Researcher: The target is a SPOR domain-containing protein from an unclassified Azospirillum.

Target sequence: RAAPAATPAPTPAVVGGSGGWRVQLASVRSEGEAAAEWRRLAGRHSDALGGLSMHVAKVDLGPKGVFYRVQGAGADEARAKSVCAQLRAQNVGCVVVRP

Starting antibody Fv, numbered sequentially along each chain: VH: EVQLQESGPSLVKPSQTLSLTCSVTGDSIRRHAYSWIRKFPGNKLEYMGYISGSGMTAYHPSLKSRISITRDTSKNQHYLQLSSVTTEDTATYYCANDALDYWGEGTLVTVSA VL: DIVLTQSPATLSVTPGDSVSLSCRASQSVLKFLHWYQQKSHESPRLLIKYISTLESGIPSRFSGSGSGTDFTLSINSVETEDFGMYFCQQGFDYIYTFGGGTKLEIK

Computed backbone of the complex, before any changes:
Amino acid sequence: RAAPAATPAPTPAVVGGSGGWRVQLASVRSEGEAAAEWRRLAGRHSDALGGLSMHVAKVDLGPKGVFYRVQGAGADEARAKSVCAQLRAQNVGCVVVRP
Amino acid sequence: EVQLQESGPSLVKPSQTLSLTCSVTGDSIRRHAYSWIRKFPGNKLEYMGYISGSGMTAYHPSLKSRISITRDTSKNQHYLQLSSVTTEDTATYYCANDALDYWGEGTLVTVSA
Amino acid sequence: DIVLTQSPATLSVTPGDSVSLSCRASQSVLKFLHWYQQKSHESPRLLIKYISTLESGIPSRFSGSGSGTDFTLSINSVETEDFGMYFCQQGFDYIYTFGGGTKLEIK
């Protein structure tokens, strides 16, 4: 979980964690791959992803198997949309994830 | 420099599945997201969806039940499949990177009995 | 979907004229508004990204302006190679949309 906003925050839903809006950047096959992909993307796109925390969501898709969704957490709606628009303009896949 | 080239049949019958290939050179499809766009007669452009460098997809809601975008990273190709086509699917189909600054030449697909 | 409305649908001009093409968005797209040119039998070509940033290789007679919901593409002293279709595109929403286009044609 990345650090939430340190200033007096008006809403707990944007605290860096599972309660706020997220951006989904990738879907990979292991936790190790997820952590590596987050570090790569956050490093290369620090302007867009700075201040968001890594969140990995494990999803079991039955016959398709288990996936690990690489997400940046701690955004509000406007930030999540702007982050995805900025990343997609650089050919980085991104989906806004509602709380 | 990234180059993209579409290929596939130019004529498809109603109710069949339209299948197109986008071949990418100058970039690895594992690194970036790529998109499909189509242009209808009358110059209307429609964004169809994309596939990310990790294989994550997103589709236009109006196409979601009929569209599939897949890839083969060893061939550096991605693929569009559109099922249950009708004459309303007649269009020029383009592949592009998702920033839409590199486009293929486009391929006209006519859906006709 | 975010609807982009372009006007006019057609502009008939003589080479040397200066023109402005309008694009209006149904809701704010922030800075994520881009302009494309498409000539007959060609693929779309990116002209301007992020409202006003000229793509590499695009002549300086092209410029863009606007904010939020109202955007303008300007061509100072139209040249014969400029005739064709012009589209705006929003990259803000996860499903991109395009305007209906403005046809720039010789008078």

Every structure here, and every gain, loss or tie, is a computed estimate and not a measurement.

What does heavy Asp98Glu + heavy Ala99Pro do?

Modeller: It scores far below the starting sequence. In CDR-H3, Asp98 forms a salt bridge with target Arg88, Ala99 rests against target Ala89, and both backbones hydrogen-bond to target Asn91. The variant has no reliable placement. Proline lacks a backbone NH and may disturb this bonding, but the two mutations cannot be separated.

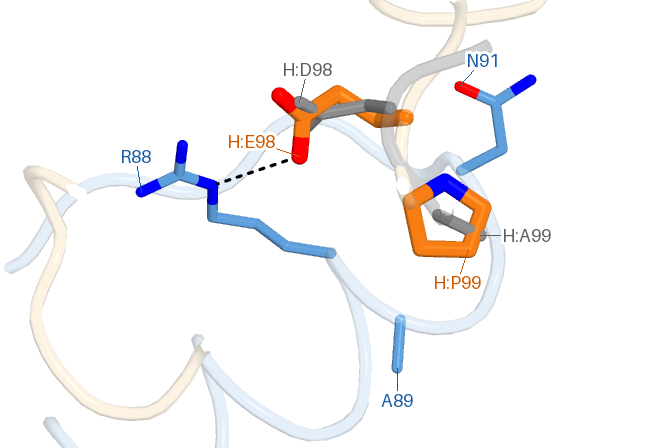
Heavy Asp98Glu + Ala99Pro near target Arg88, Ala89 and Asn91, with old side chains gray, new ones orange and target residues blue. Each close-up shows one of several predicted models, with close polar atoms joined by dashes; the text goes by what most predictions agree on, which may be fewer bonds.

Researcher: And heavy Ala33His, in CDR-H1?

Modeller: It comes out far behind in the prediction. Ala33 makes a backbone-to-backbone hydrogen bond with target Asn91, and with histidine the docking becomes uncertain. Such a close approach probably leaves little room for a ring.

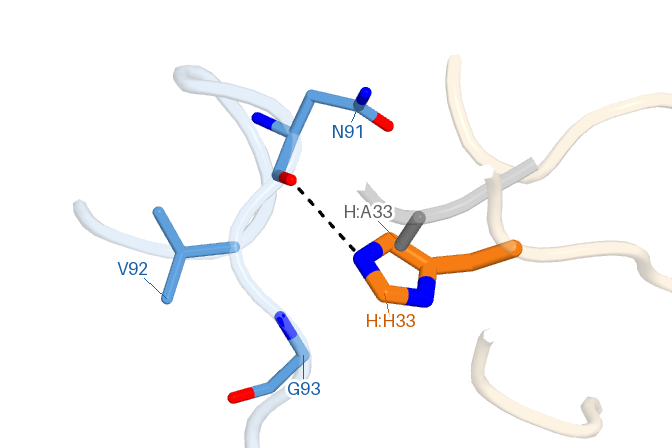
Heavy Ala33His beside target Asn91, Val92 and Gly93.

Researcher: What about heavy Ala99Tyr + light Gly91Met?

Modeller: The pair scores far below the parent sequence. Heavy Ala99 sits against target Ala89 and Asn91, while light Gly91 in CDR-L3 only grazes target Ala85. No dependable complex emerges. Tyrosine may crowd the end of the target helix, though methionine's share is unknown.

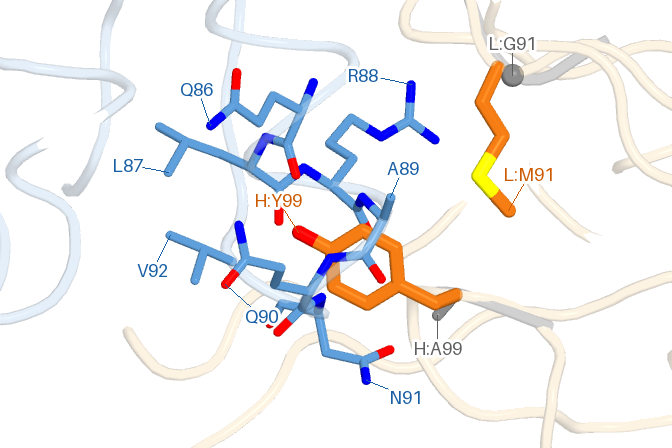
Heavy Ala99Tyr + light Gly91Met, overlaid on the parent's pose near target Arg88, Ala89 and Asn91.

Researcher: How does light Phe32Ser fare?

Modeller: Far behind in the prediction. This CDR-L1 ring lies against target Ala85 and Gln86. Small, polar serine probably cannot cover that helix surface, and the variant's position is unresolved.

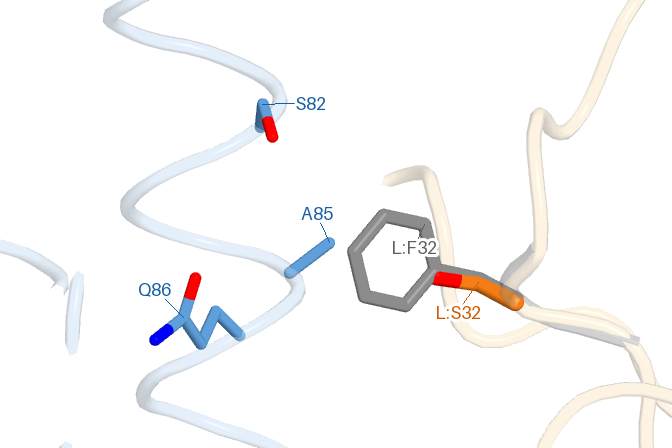
Light Phe32Ser, overlaid on the parent's pose near target Ser82, Ala85 and Gln86.

Researcher: And light Tyr96Gln?

Modeller: That scores below the parent sequence. Tyr96 in CDR-L3 leans on target Arg88, which glutamine scarcely reaches. An aromatic face suits arginine's flat, charged end, so losing it plausibly explains the drop.

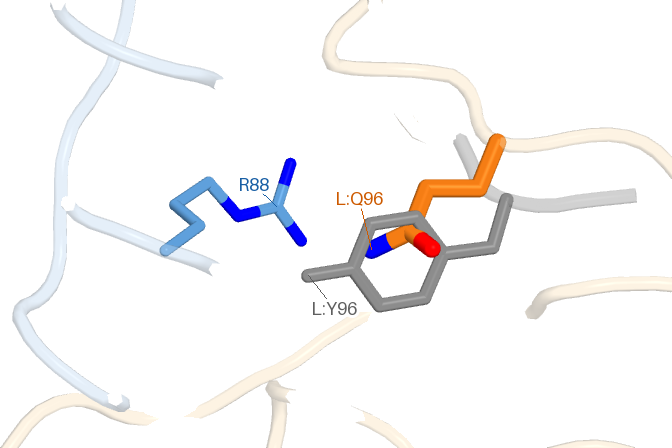
Light Tyr96Gln beside target Arg88.

Researcher: What happens with heavy Ser54Gly, in CDR-H2?

Modeller: The variant falls far behind in the prediction. Ser54 touches target Ala26 and hydrogen-bonds to the backbone of target Ser27. Glycine removes the hydroxyl and adds flexibility, either of which might explain why no clear binding mode remains.

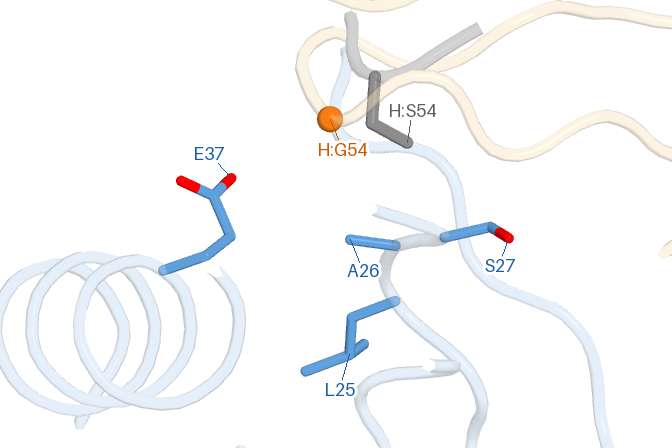
Heavy Ser54Gly near target Leu25, Ala26 and Ser27.

Researcher: In the same loop, what about heavy Ser52Leu + heavy Met56Tyr?

Modeller: Together they score far below the parent sequence. Ser52 just brushes target Gly93, whereas Met56 spreads across target Gln24, Leu25, Ala26, Gly93 and Cys94. The variant cannot be placed reliably. A rigid ring may fit there less well than flexible methionine, or leucine may be too large.

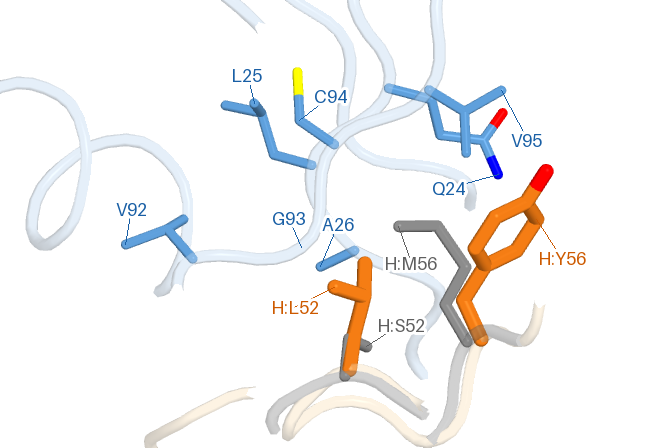
Heavy Ser52Leu + Met56Tyr, overlaid on the parent's pose near target Gln24, Ala26, Gly93 and Cys94.

Researcher: And light Phe92Gly?

Modeller: It comes out behind in the prediction, with uncertain docking. Phe92 in CDR-L3 rests on target Lys81. A ring can cover lysine's hydrocarbon stem, and glycine presumably leaves it bare.

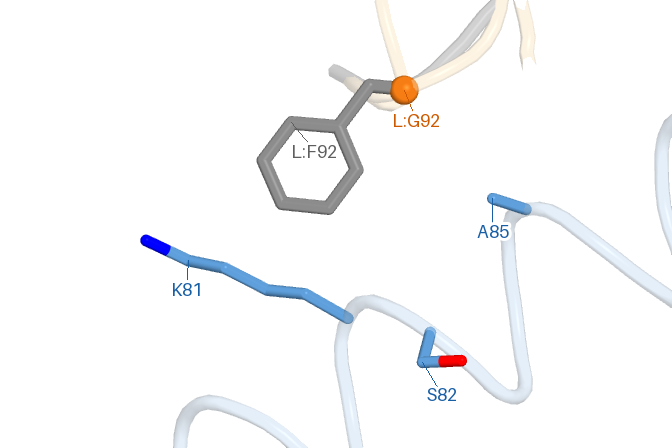
Light Phe92Gly near target Lys81, Ser82 and Ala85.

Researcher: What does heavy Ala33Glu do?

Modeller: It scores far below the parent sequence, and the complex is too uncertain to show whether the backbone bond to target Asn91 survives. Like the histidine result, this suggests a tight space.

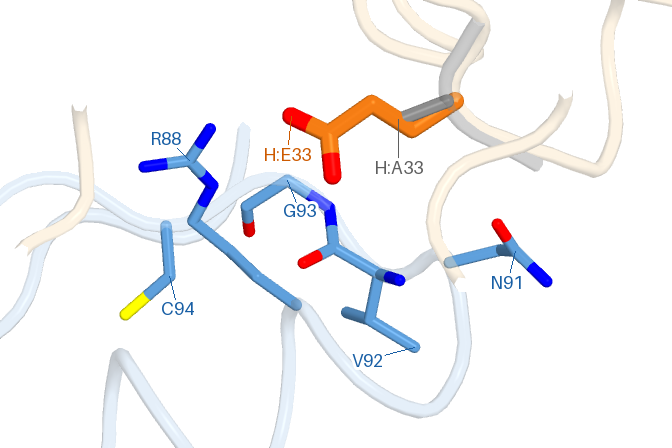
Heavy Ala33Glu, overlaid on the parent's pose near target Asn91, Val92 and Gly93.

Researcher: How about light Tyr94Leu, in CDR-L3?

Modeller: The prediction puts it far behind, with no settled placement. Tyr94 hydrogen-bonds to target Arg88 through its backbone, which leucine could also do, so the contacts do not explain the loss. A branched, wholly nonpolar side chain may sit poorly beside that charge.

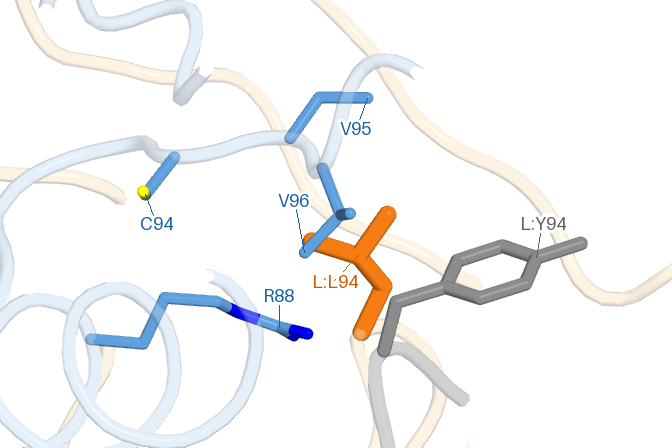
Light Tyr94Leu, overlaid on the parent's pose near target Arg88, Val95 and Val96.

Researcher: And heavy Ala58Leu + heavy Asp98Ala?

Modeller: This variant scores above the parent sequence and replaces it. Ala58 in CDR-H2 has no consistent target contact, but leucine reaches target Val95, a natural hydrophobic partner. Ala98 gives up the salt bridge to target Arg88, keeps the backbone bond to target Asn91 and nestles against that residue. Three other links appear: hydrogen bonds from heavy Asn97 to target Asn91 and from light Tyr96 to target Arg88, and a salt bridge from light Asp93 to target Lys81. Neither mutation can be credited alone, but the old salt bridge is dispensable in this combination.

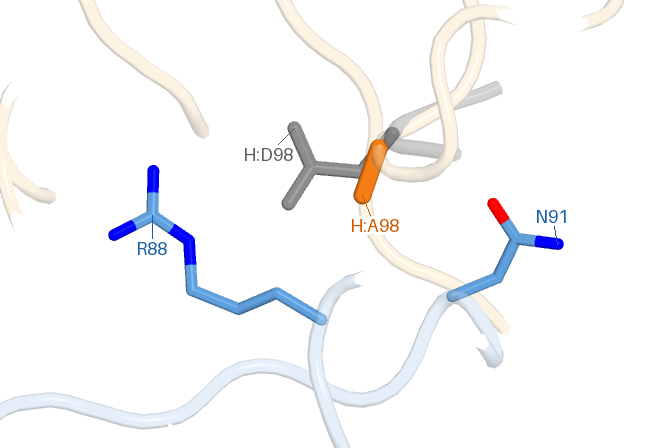
Heavy Asp98Ala near target Arg88 and Asn91.

Researcher: From there, what does heavy Met56Gln + light Asp93Trp give?

Modeller: It scores far below the new parent sequence and has no trustworthy pose. Glutamine is more polar than the methionine covering target Gln24 through Ala26 and Gly93, and tryptophan cannot form the salt bridge to target Lys81. Either change could be responsible.

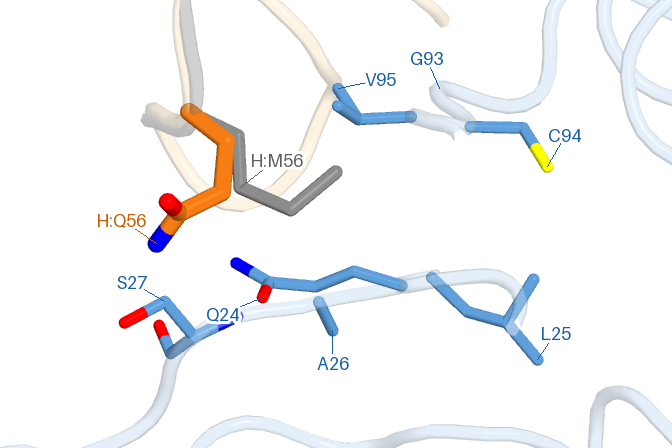
Heavy Met56Gln, overlaid on the parent's pose near target Gln24, Leu25, Ala26 and Gly93.

Researcher: What about light Tyr94Asp?

Modeller: Aspartate comes out ahead in the prediction and is carried forward. It keeps the backbone bond to target Arg88, adds a salt bridge to it, and hydrogen-bonds to the backbone of target Val96. Those polar links, which leucine's side chain cannot make, seem to outweigh the accompanying loss of the bridge between light Asp93 and target Lys81.

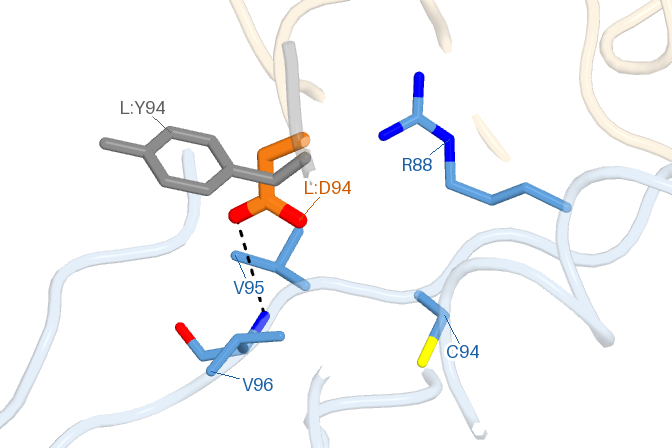
Light Tyr94Asp near target Arg88, Val95 and Val96.

Researcher: And heavy Ala33Asp + light Asp94Ala?

Modeller: The combination scores far below the parent sequence. Heavy Asp33 touches target Val92 and bonds to the backbone of target Gly93, but the backbone bond to target Asn91 is gone. Light Ala94 retains only its backbone bond to target Arg88. Light Tyr50 newly meets target Ala89, apparently too little compensation. Both mutations remove polar links, so both may contribute.

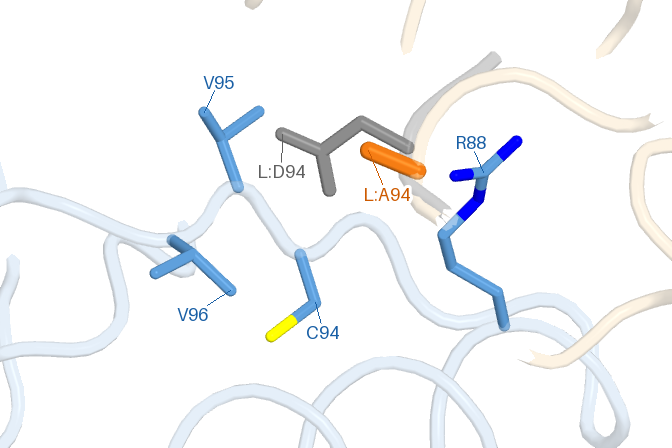
Light Asp94Ala near target Arg88, Val95 and Val96.

Researcher: How does light Gly91Arg do?

Modeller: It scores above the parent sequence and is kept. Glycine skims target Ala85, and arginine only skims target Ala85 and Ala89, so the benefit may be indirect. Heavy Ala99 gains a backbone-to-backbone bond with target Arg88, light Asp93 regains its bridge to target Lys81, and light Phe32 trades target Gln86 for Ser82. This position evidently has room for a long side chain, which hints that heavy Tyr99 was the trouble in the earlier pairing with methionine.

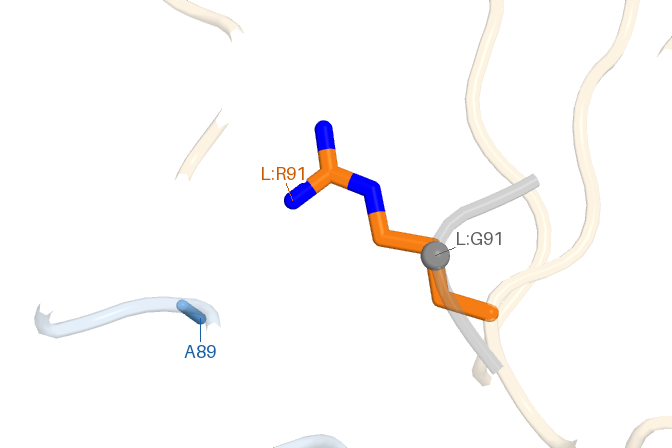
Light Gly91Arg beside target Ala89.

Researcher: And heavy Tyr50Val + light Phe92Tyr?

Modeller: The pair comes out ahead in the prediction and becomes the parent sequence. Heavy Tyr50 in CDR-H2 contacts target Arg88 and Gly93 and hydrogen-bonds to the backbone of target Cys94, while valine keeps only a glancing touch on Arg88. Light Tyr92 rests on target Lys81 as phenylalanine did. These contacts do not account for the gain, and neither mutation is tested alone.

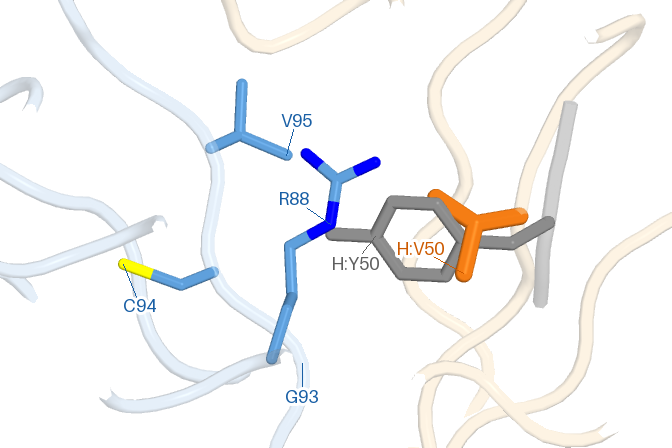
Heavy Tyr50Val near target Arg88, Gly93, Cys94 and Val95.

Researcher: Which design is best overall?

Modeller: That one. It scores far above the start, with a confidently predicted interface, and carries heavy Tyr50Val + Ala58Leu + Asp98Ala and light Gly91Arg + Phe92Tyr + Tyr94Asp.

Final sequence: VH: EVQLQESGPSLVKPSQTLSLTCSVTGDSIRRHAYSWIRKFPGNKLEYMGVISGSGMTLYHPSLKSRISITRDTSKNQHYLQLSSVTTEDTATYYCANAALDYWGEGTLVTVSA VL: DIVLTQSPATLSVTPGDSVSLSCRASQSVLKFLHWYQQKSHESPRLLIKYISTLESGIPSRFSGSGSGTDFTLSINSVETEDFGMYFCQQRYDDIYTFGGGTKLEIK

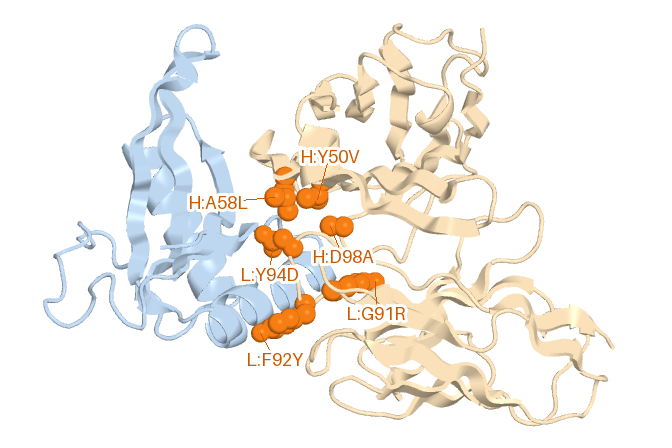
The whole final complex, with the target pale blue, the binder pale orange and side chains that differ from the start as orange spheres.

Researcher: So what does this target want from a binder?

Modeller: The predictions favor an interface centered on target Arg88 and Asn91. Arg88 is best met by an acid at light 94 and an aromatic ring at light 96, with a hydrogen bond from heavy Tyr47. Asn91 favors close backbone bonding from small residues, with alanine at heavy 33, 98 and 99.

Along the target helix, the predictions favor rings at light 32 and 92, and arginine at light 91, with light Asp93 pairing with target Lys81. On the target strands, they favor serine at heavy 54, and the best design has flexible methionine at heavy 56 and leucine at heavy 58 against target Val95.

They disfavor larger or charged residues at heavy 33, leucine at light 94, and stripping away those light-chain rings or the heavy Ser54 hydroxyl. Proline or tyrosine at heavy 99 and replacements for heavy Met56 also look risky, though that evidence comes only from paired mutations.